Substitutions in an antibody Fv directed at a DUF1737 protein

The target was a DUF1737 domain-containing protein from Pleomorphomonadaceae.

Target sequence: MKLYRYLTGPDDSAFCHRVSQALSGGWELAGPATLVFDPVQGRVICGQPVMKEVPGEDYSPDIKLSDY

Starting Fv, with residues numbered sequentially along each chain: VH: EVQLQQSGAELVKPGASVKLSCTASGFDIKIKIMHWVKQRPEKGLEWIGRINPLEDNIKYDPKFQDKATITADTSSNTAYLQLSSLTSEDTAVYYCAGEGTLYLKYWGQGTTLTVSS VL: DIQMTQSPASLSASVGETVTITCRASGNIGNYLAWYQQKQGKSPQLLVYNANKLADGVPSRFSGSGSGTQYSLKINSLQPEDFGSYYCQHAGYRLPTFGGGTKLEIK

Here is the predicted structure of the unmutated complex.
């Protein structure tokens, strides 16, 4: 099966570590990063799509994506 | 230099609980993944589970899910493995290992647990 | 879940020989495979990751190969310090699993 995560968070080093951790875990970048200004919080929010192929398993909505 | 320092050997009675510790130096467990592995001579290496503090995620092998509880204290840079309702099957060496999702690059020295009446 | 079948369970060889240990997965693991060495009385140590990449400080006489469901660890020119146990591990999927191990004894 192919899995998808859209990683989101503030524009900070913790977000970069989350993306790096996913890449080290076999996730791949699935498109360009996005940035949006959140006018309520007064800060930039980042988004980074990532994908992972997991052979031999079928997708179920009960899957916890953070387990992969 | 990364080091994983585990707590000392434990001798406990059946039915008790025990909490094993693993203190990291040379890296910050807030942004790392800590794993626990059980070793018995006849069973080889068995993966118990892992904790990822960065994603607030804990994952277990289903056969350990009712036996083991993994926690971390990021202020002391220490991961814990608690084992409950101990039996002779829990007699083993327990390793902590890190640092990533996939591969176990750093290993603690192991903690010997003996469950005996 | 993926099961790992490792062979042989034990192996005796002389210094200077070349040995090969194999690991078979119950399904395609996409090269998410590691090899560990455990010397007697010590913790395991990572030798190979991503099926064929040597970990830092591992001698070049070690090599990993394979794809899909079959993987091998080769040790060229066996040295006295190479005796111990070797484990393969599937990683990166739902449940990481170890092979049963290979005990390598030096004659």
């Amino acid at each position: 099966m192919k899995l998808y995560r859209y990683l989101t968070g503030p524009d900070d080093s913790a977000f970069c570590h989350r993306v790096s951790q996913a890449l080290s875990g076999g996730w791949e970048l699935a498109g360009p990063a996005t940035l949006v200004f959140d006018p309520v919080q007064g800060r930039v929010i980042c988004g980074q799509p990532v994908m992972k192929e997991v052979p031999g398993e079928d997708y179920s909505p009960d899957i916890k994506l953070s387990d992969y | 230099e990364v080091q994983l320092q585990q707590s000392g050997a434990e001798l406990v009675k059946p039915g008790a609980s025990v909490k094993l510790s693993c203190t990291a130096s040379g890296f910050d467990i807030k942004i790392k993944i800590m794993h626990w592995v059980k070793q018995r001579p006849e069973k080889g290496l068995e993966w118990i589970g892992r904790i990822n503090p960065l994603e607030d995620n804990i994952k277990y092998d289903p056969k350990f899910q009712d036996k083991a509880t993994i926690t971390a204290d990021t202020s002391s840079n220490t991961a814990y493995l608690q084992l409950s309702s101990l039996t002779s099957e829990d007699t083993a060496v327990y390793y902590c290992a890190g640092e990533g999702t996939l591969y176990l690059k750093y290993w603690g020295q192991g903690t010997t647990l003996t469950v005996s009446s | 879940d993926i099961q790992m079948t490792q062979s042989p369970a034990s192996l005796s060889a002389s210094v200077g020989e070349t040995v090969t240990i194999t690991c078979r997965a119950s399904g395609n693991i996409g090269n998410y495979l590691a090899w560990y060495q455990q010397k007697q009385g010590k913790s395991p140590q990572l030798l190979v990751y991503n099926a064929n990449k040597l970990a830092d400080g591992v001698p070049s006489r070690f090599s990993g190969s394979g794809s899909g469901t079959q993987y091998s660890l080769k040790i060229n020119s066996l040295q006295p310090e190479d005796f111990g146990s070797y484990y393969c591990q599937h990683a990166g999927y739902r449940l990481p699993t170890f092979g049963g191990g290979t005990k390598l004894e030096i004659k």

All structures and binding effects described here were predicted by computation, and none was measured.

The first mutant changed light Tyr93 to Ile and came out level with the starting design in the prediction. The tyrosine had rested against target Val54 and Pro55, whereas isoleucine reached only Pro55. A smaller hydrophobic side chain apparently sufficed on this nonpolar patch, but the starting design remained the current lead.

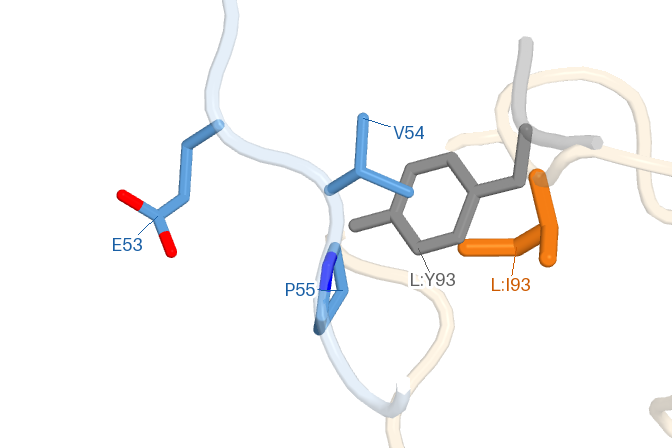
Light Tyr93 to Ile near target Glu53, Val54 and Pro55, with the old side chain in gray, the new one in orange and target residues in blue. The close-ups each come from a single predicted structure, whose polar contacts are dashed; a bond that most other predictions lack is treated as absent in the text.

Changing heavy Thr101 to Asn was computed to be neutral. Threonine had lain against target Gly25, and the asparagine instead formed a hydrogen bond to target Ser24. The exchange seemed an even one, and the substitution was not adopted.

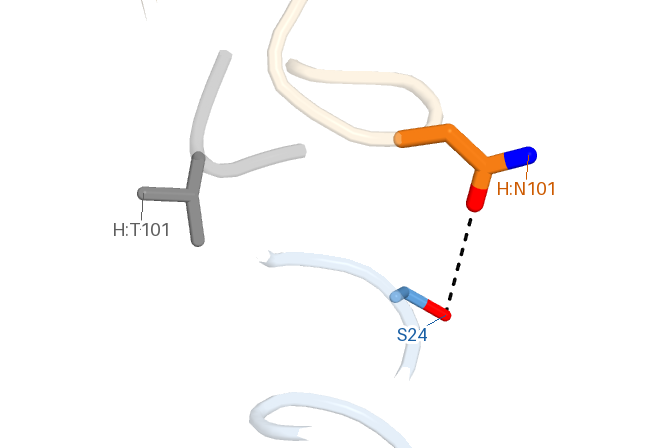
Heavy Thr101 to Asn beside target Ser24, with the old binder laid onto the new pose.

The substitution of light Tyr32 to Arg left predicted binding about the same. Tyrosine had touched target Gly26 and hydrogen-bonded to its backbone, while arginine bonded to the backbone of target Gly25. The new positive charge sat close to that of target Lys52, and the backbone of light Gly92 lost its hydrogen bond to that lysine, yet no net cost emerged.

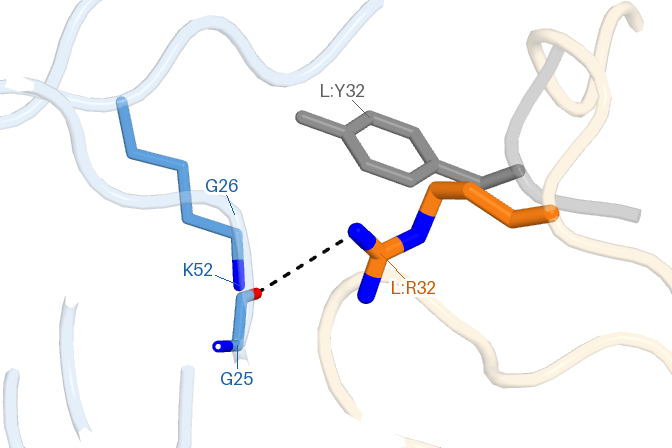
Light Tyr32 to Arg with target Gly25, Gly26 and Lys52.

A mutant taking heavy Ile58 to Phe tied with the current lead in the prediction. Isoleucine had made no lasting contact with the target, and the larger ring only grazed target Lys64. Its neighbors gave up hydrogen bonds without evident penalty: heavy Asn57 to target Ser66, and heavy Lys59 to the backbone of target Asp67.

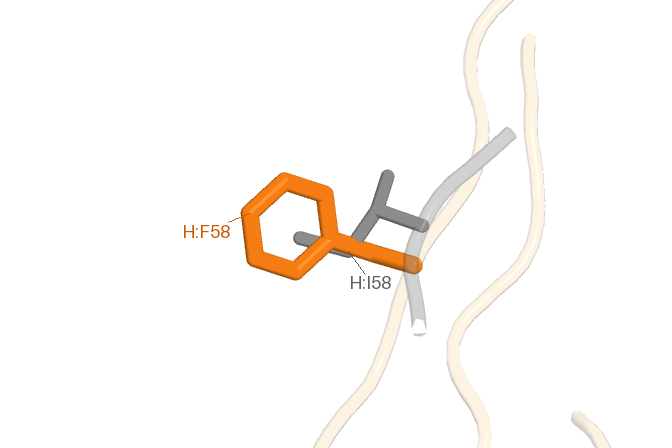
Heavy Ile58 to Phe, with no target residue near enough to be drawn.

Changing heavy Ile58 to Gly also made no appreciable computed difference. Glycine, like isoleucine, had no stable partner on the target. Heavy Glu55 lost its salt bridges to target Arg5 and Arg18, and heavy Asn57 its bond to target Ser66. In possible compensation, heavy Lys59 formed a salt bridge with target Asp67 and light Tyr32 settled against target Lys52.

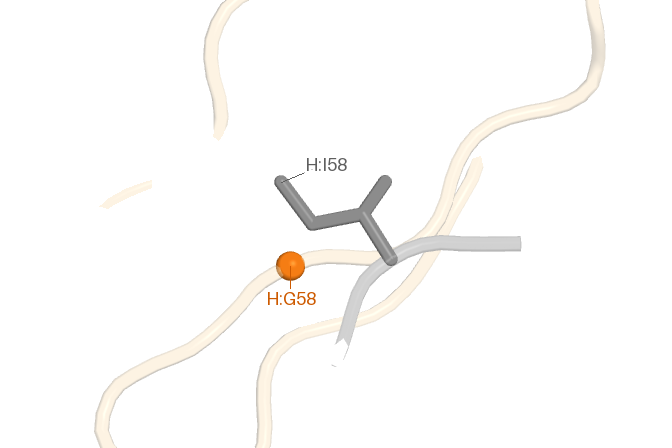
Heavy Ile58 to Gly, with no target residue within drawing range.

The substitution of heavy Ile33 to Trp was predicted to diminish binding sharply. Isoleucine had fitted against target Gln21, but the mutant could not be placed on the target with confidence. The bulky indole probably had too little room beside this helix, where heavy Asn52 and Leu54 also converged on the glutamine.

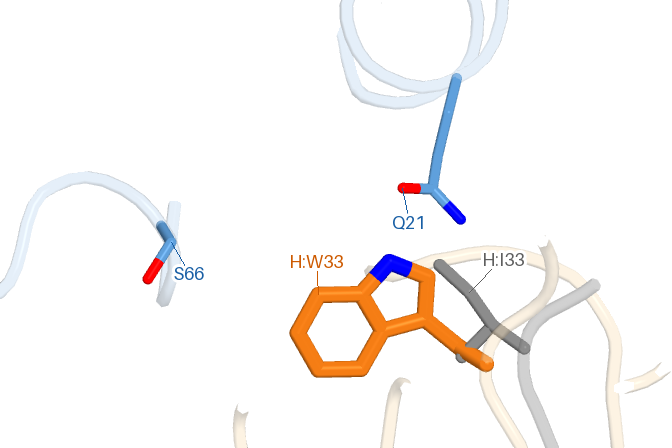
Heavy Ile33 to Trp with target Gln21 and Ser66.

With heavy Asn57 changed to His, predicted binding held steady. Histidine reproduced the asparagine's hydrogen bonds to target Ser66 and Asp67 and its packing against the serine, as suited another side chain able to donate and accept such bonds. Heavy Lys59 traded its hydrogen bond to the backbone of target Asp67 for a salt bridge with that residue.

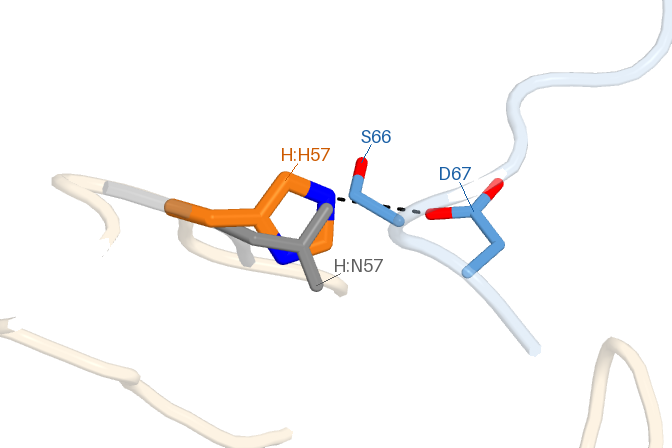
Heavy Asn57 to His beside target Ser66 and Asp67.

The change of light Asn28 to Asp was neutral in the computation. Both side chains merely brushed target Pro55, so the added charge seemingly had little to act on. The starting design was still the current lead.

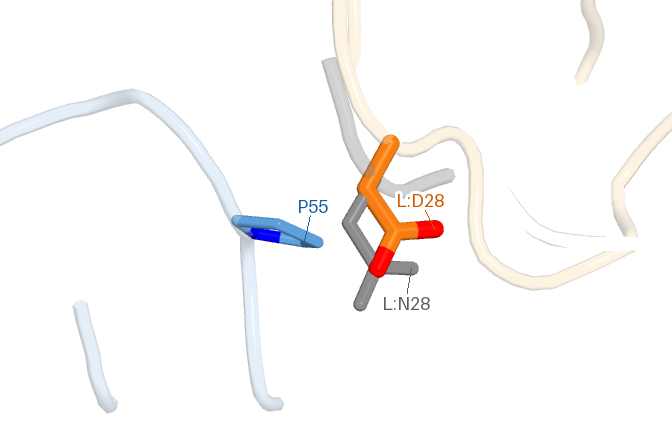
Light Asn28 to Asp near target Pro55.

The substitution of heavy Asn57 to Asp was computed to be favorable, and this mutant became the current lead. Aspartate gave up the hydrogen bonds to target Ser66 and Asp67 and only skimmed the serine. Heavy Lys59 left the backbone of target Asp67 to pack against Ser66 and hydrogen-bond to it. Heavy Glu55 gained packing against target Arg18 but lost its salt bridge to Arg5, and heavy Ile33 parted from target Gln21. The new carboxylate may have helped orient heavy Lys59, although these mixed changes did not clearly explain the gain.

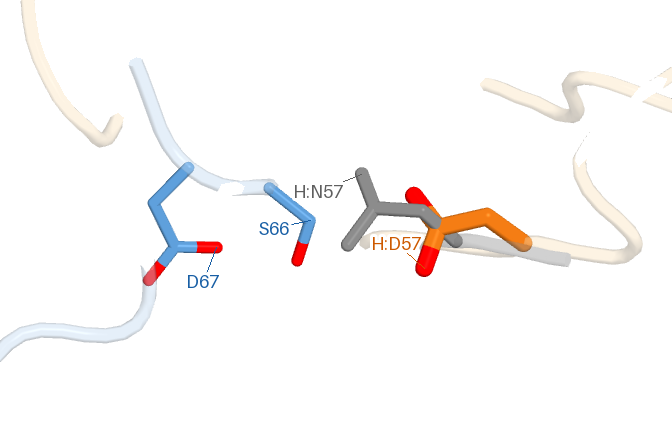
Heavy Asn57 to Asp beside target Ser66 and Asp67.

A mutant that added heavy Leu54 to Asp came out far behind the current lead in the prediction. Leucine had nestled among target Ala14, His17, Arg18 and Gln21, and no reliable bound arrangement was found with aspartate. A short, charged group was presumably costly to bury where a hydrophobic side chain had covered the helix face.

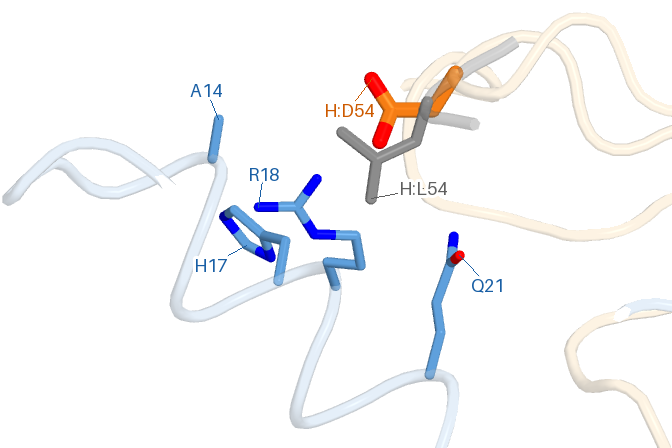
Heavy Leu54 to Asp with target Ala14, His17, Arg18 and Gln21.

Changing heavy Leu54 to Gly was computed to be strongly unfavorable as well. Glycine offered no side chain to the same target surface, and the modelled complex was again uncertain. Because this substitution added no charge, the two mutants together suggested that loss of leucine's nonpolar bulk was damaging in itself.

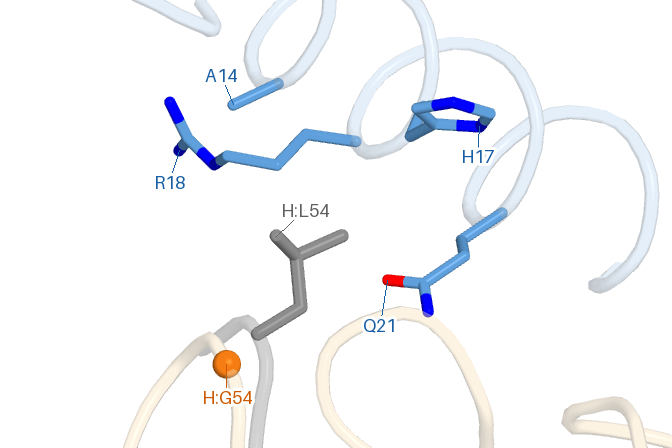
Heavy Leu54 to Gly with target Ala14, His17, Arg18 and Gln21.

For light Asn28 to Ile, the prediction was essentially unchanged. In the current lead the asparagine lay against target Pro55, and isoleucine extended that contact to target Gly56. As with aspartate earlier, the position seemed indifferent to side-chain chemistry, and asparagine was retained.

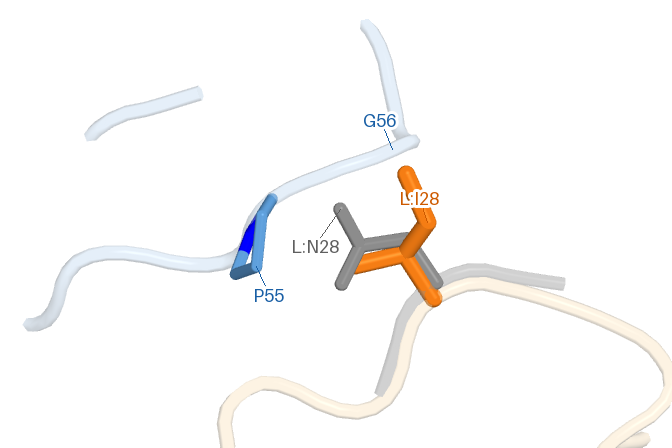
Light Asn28 to Ile near target Pro55 and Gly56.

The substitution of light Tyr32 to Leu was predicted to diminish binding greatly. The tyrosine had by now come to lean on target Lys52, and the leucine mutant yielded no trustworthy pose. Since arginine had been tolerated in the starting design, the site may have needed a long side chain with a flat, hydrogen-bonding end, which leucine lacked.

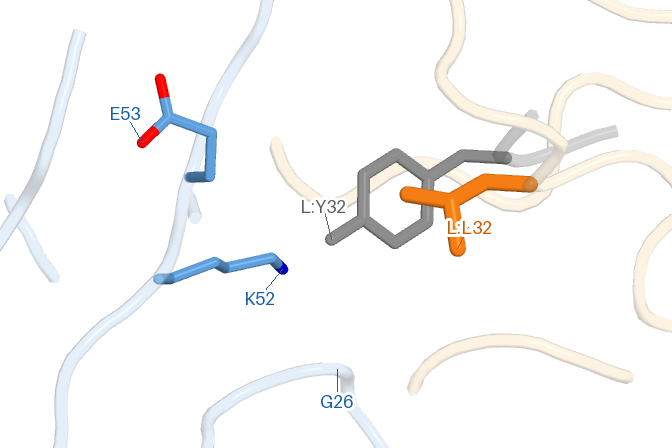
Light Tyr32 to Leu with target Gly26, Lys52 and Glu53.

Heavy Thr101 to Asn, now made alongside heavy Asp57, was predicted to boost binding and was carried into the current lead. Threonine had made only glancing contact with target Gln21 and Gly25, whereas asparagine hydrogen-bonded to target Ser24. Heavy Ile33 regained target Gln21. Light Tyr32 bonded to the backbone of target Glu53 and met target Pro55, against which light Asn28 no longer packed. The same serine bond had brought no benefit in the starting design, so the gain perhaps came from replacing a less engaged threonine, or from the adjustments elsewhere.

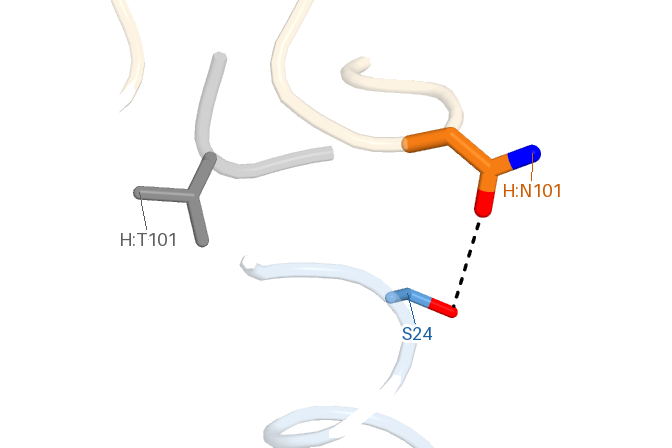
Heavy Thr101 to Asn near target Ser24, with the old binder superimposed on the new pose.

A mutant changing heavy Asn101 to Tyr came out ahead in the prediction and became the current lead. The hydrogen bond to target Ser24 gave way to packing against Ser24 and Gly26. These small target residues at the end of a helix plausibly offered an open surface that a broad ring could cover better than threonine or asparagine could.

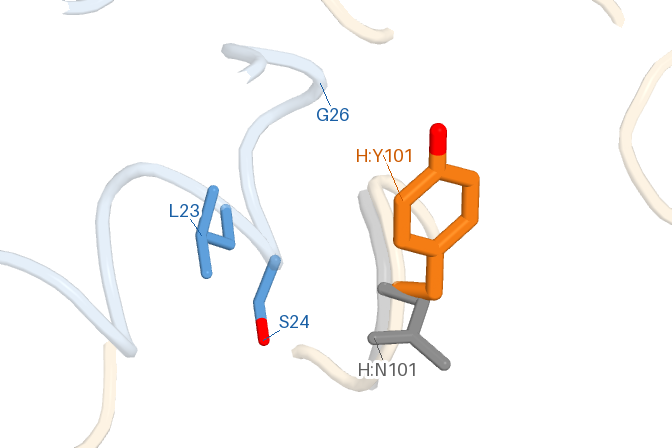
Heavy Asn101 to Tyr with target Leu23, Ser24 and Gly26.

The substitution of light Tyr93 to Asp was computed to be highly unfavorable and was not kept. Tyrosine had contacted target Val54, Pro55 and Tyr68, while the mutant had no well-defined binding mode. Taken with the earlier tolerance of isoleucine, this suggested a need for hydrophobic character. Repulsion from nearby target Glu57 and Asp67 may have added to the cost.

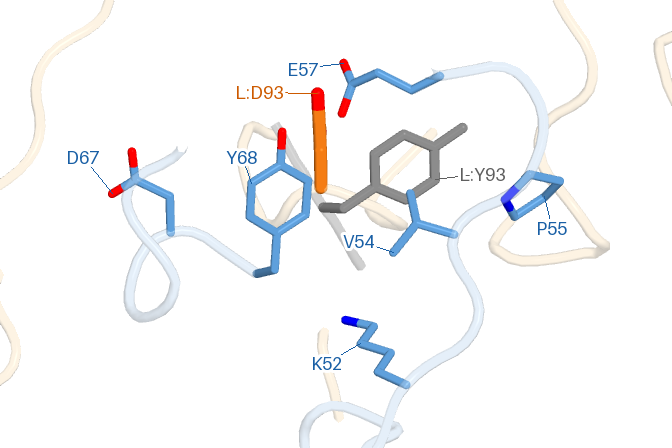
Light Tyr93 to Asp with target Lys52, Val54, Pro55, Glu57, Asp67 and Tyr68.

The best design overall thus carried heavy Asn57 to Asp and heavy Thr101 to Tyr, the latter reached by way of asparagine. It came out far ahead of the starting design in the prediction, and its interface was modelled with moderate confidence.

Final Fv: VH: EVQLQQSGAELVKPGASVKLSCTASGFDIKIKIMHWVKQRPEKGLEWIGRINPLEDDIKYDPKFQDKATITADTSSNTAYLQLSSLTSEDTAVYYCAGEGYLYLKYWGQGTTLTVSS VL: DIQMTQSPASLSASVGETVTITCRASGNIGNYLAWYQQKQGKSPQLLVYNANKLADGVPSRFSGSGSGTQYSLKINSLQPEDFGSYYCQHAGYRLPTFGGGTKLEIK

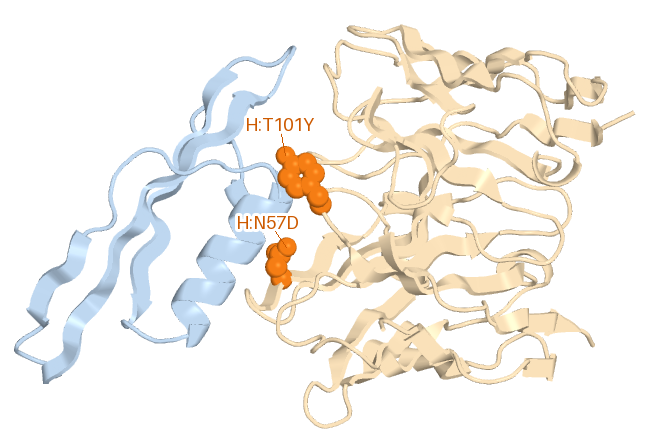
The whole final complex, with the target in pale blue, the binder in pale orange and the substituted side chains, heavy Asp57 and Tyr101, as orange spheres.

Along the target helix, the predictions favored hydrophobic side chains of fitting size. Heavy Leu54 covered target His17, Arg18 and Gln21, with heavy Ile31 and Ile33 on the same helix. Polar support came from heavy Asn52, hydrogen-bonded to target Gln21, and heavy Glu55, paired with target Arg18. At the helix end, they favored an aromatic ring at heavy position 101 over target Ser24 and Gly26, beside heavy Leu102 on target Gly25. At heavy position 57 they preferred aspartate to side chains that hydrogen-bonded directly to the target, while heavy Lys59 engaged target Ser66 and Asp67 despite the like charge of target Lys64 nearby.

In the light chain, the predictions favored keeping a long, polar-tipped residue at position 32, where tyrosine spanned target Lys52, Glu53 and Pro55, and a hydrophobic one at position 93, facing target Val54, Pro55 and Tyr68. Light Gly92 and Arg94, which were never varied, supplied a backbone hydrogen bond to target Lys52 and a salt bridge to target Glu57, respectively. Light position 28 and heavy position 58 accepted the substitutions tried but offered no gain. The changes predicted to be worth avoiding were a bulky ring at heavy position 33, loss of the nonpolar side chain at heavy position 54, a shorter aliphatic residue at light position 32 and an acid at light position 93.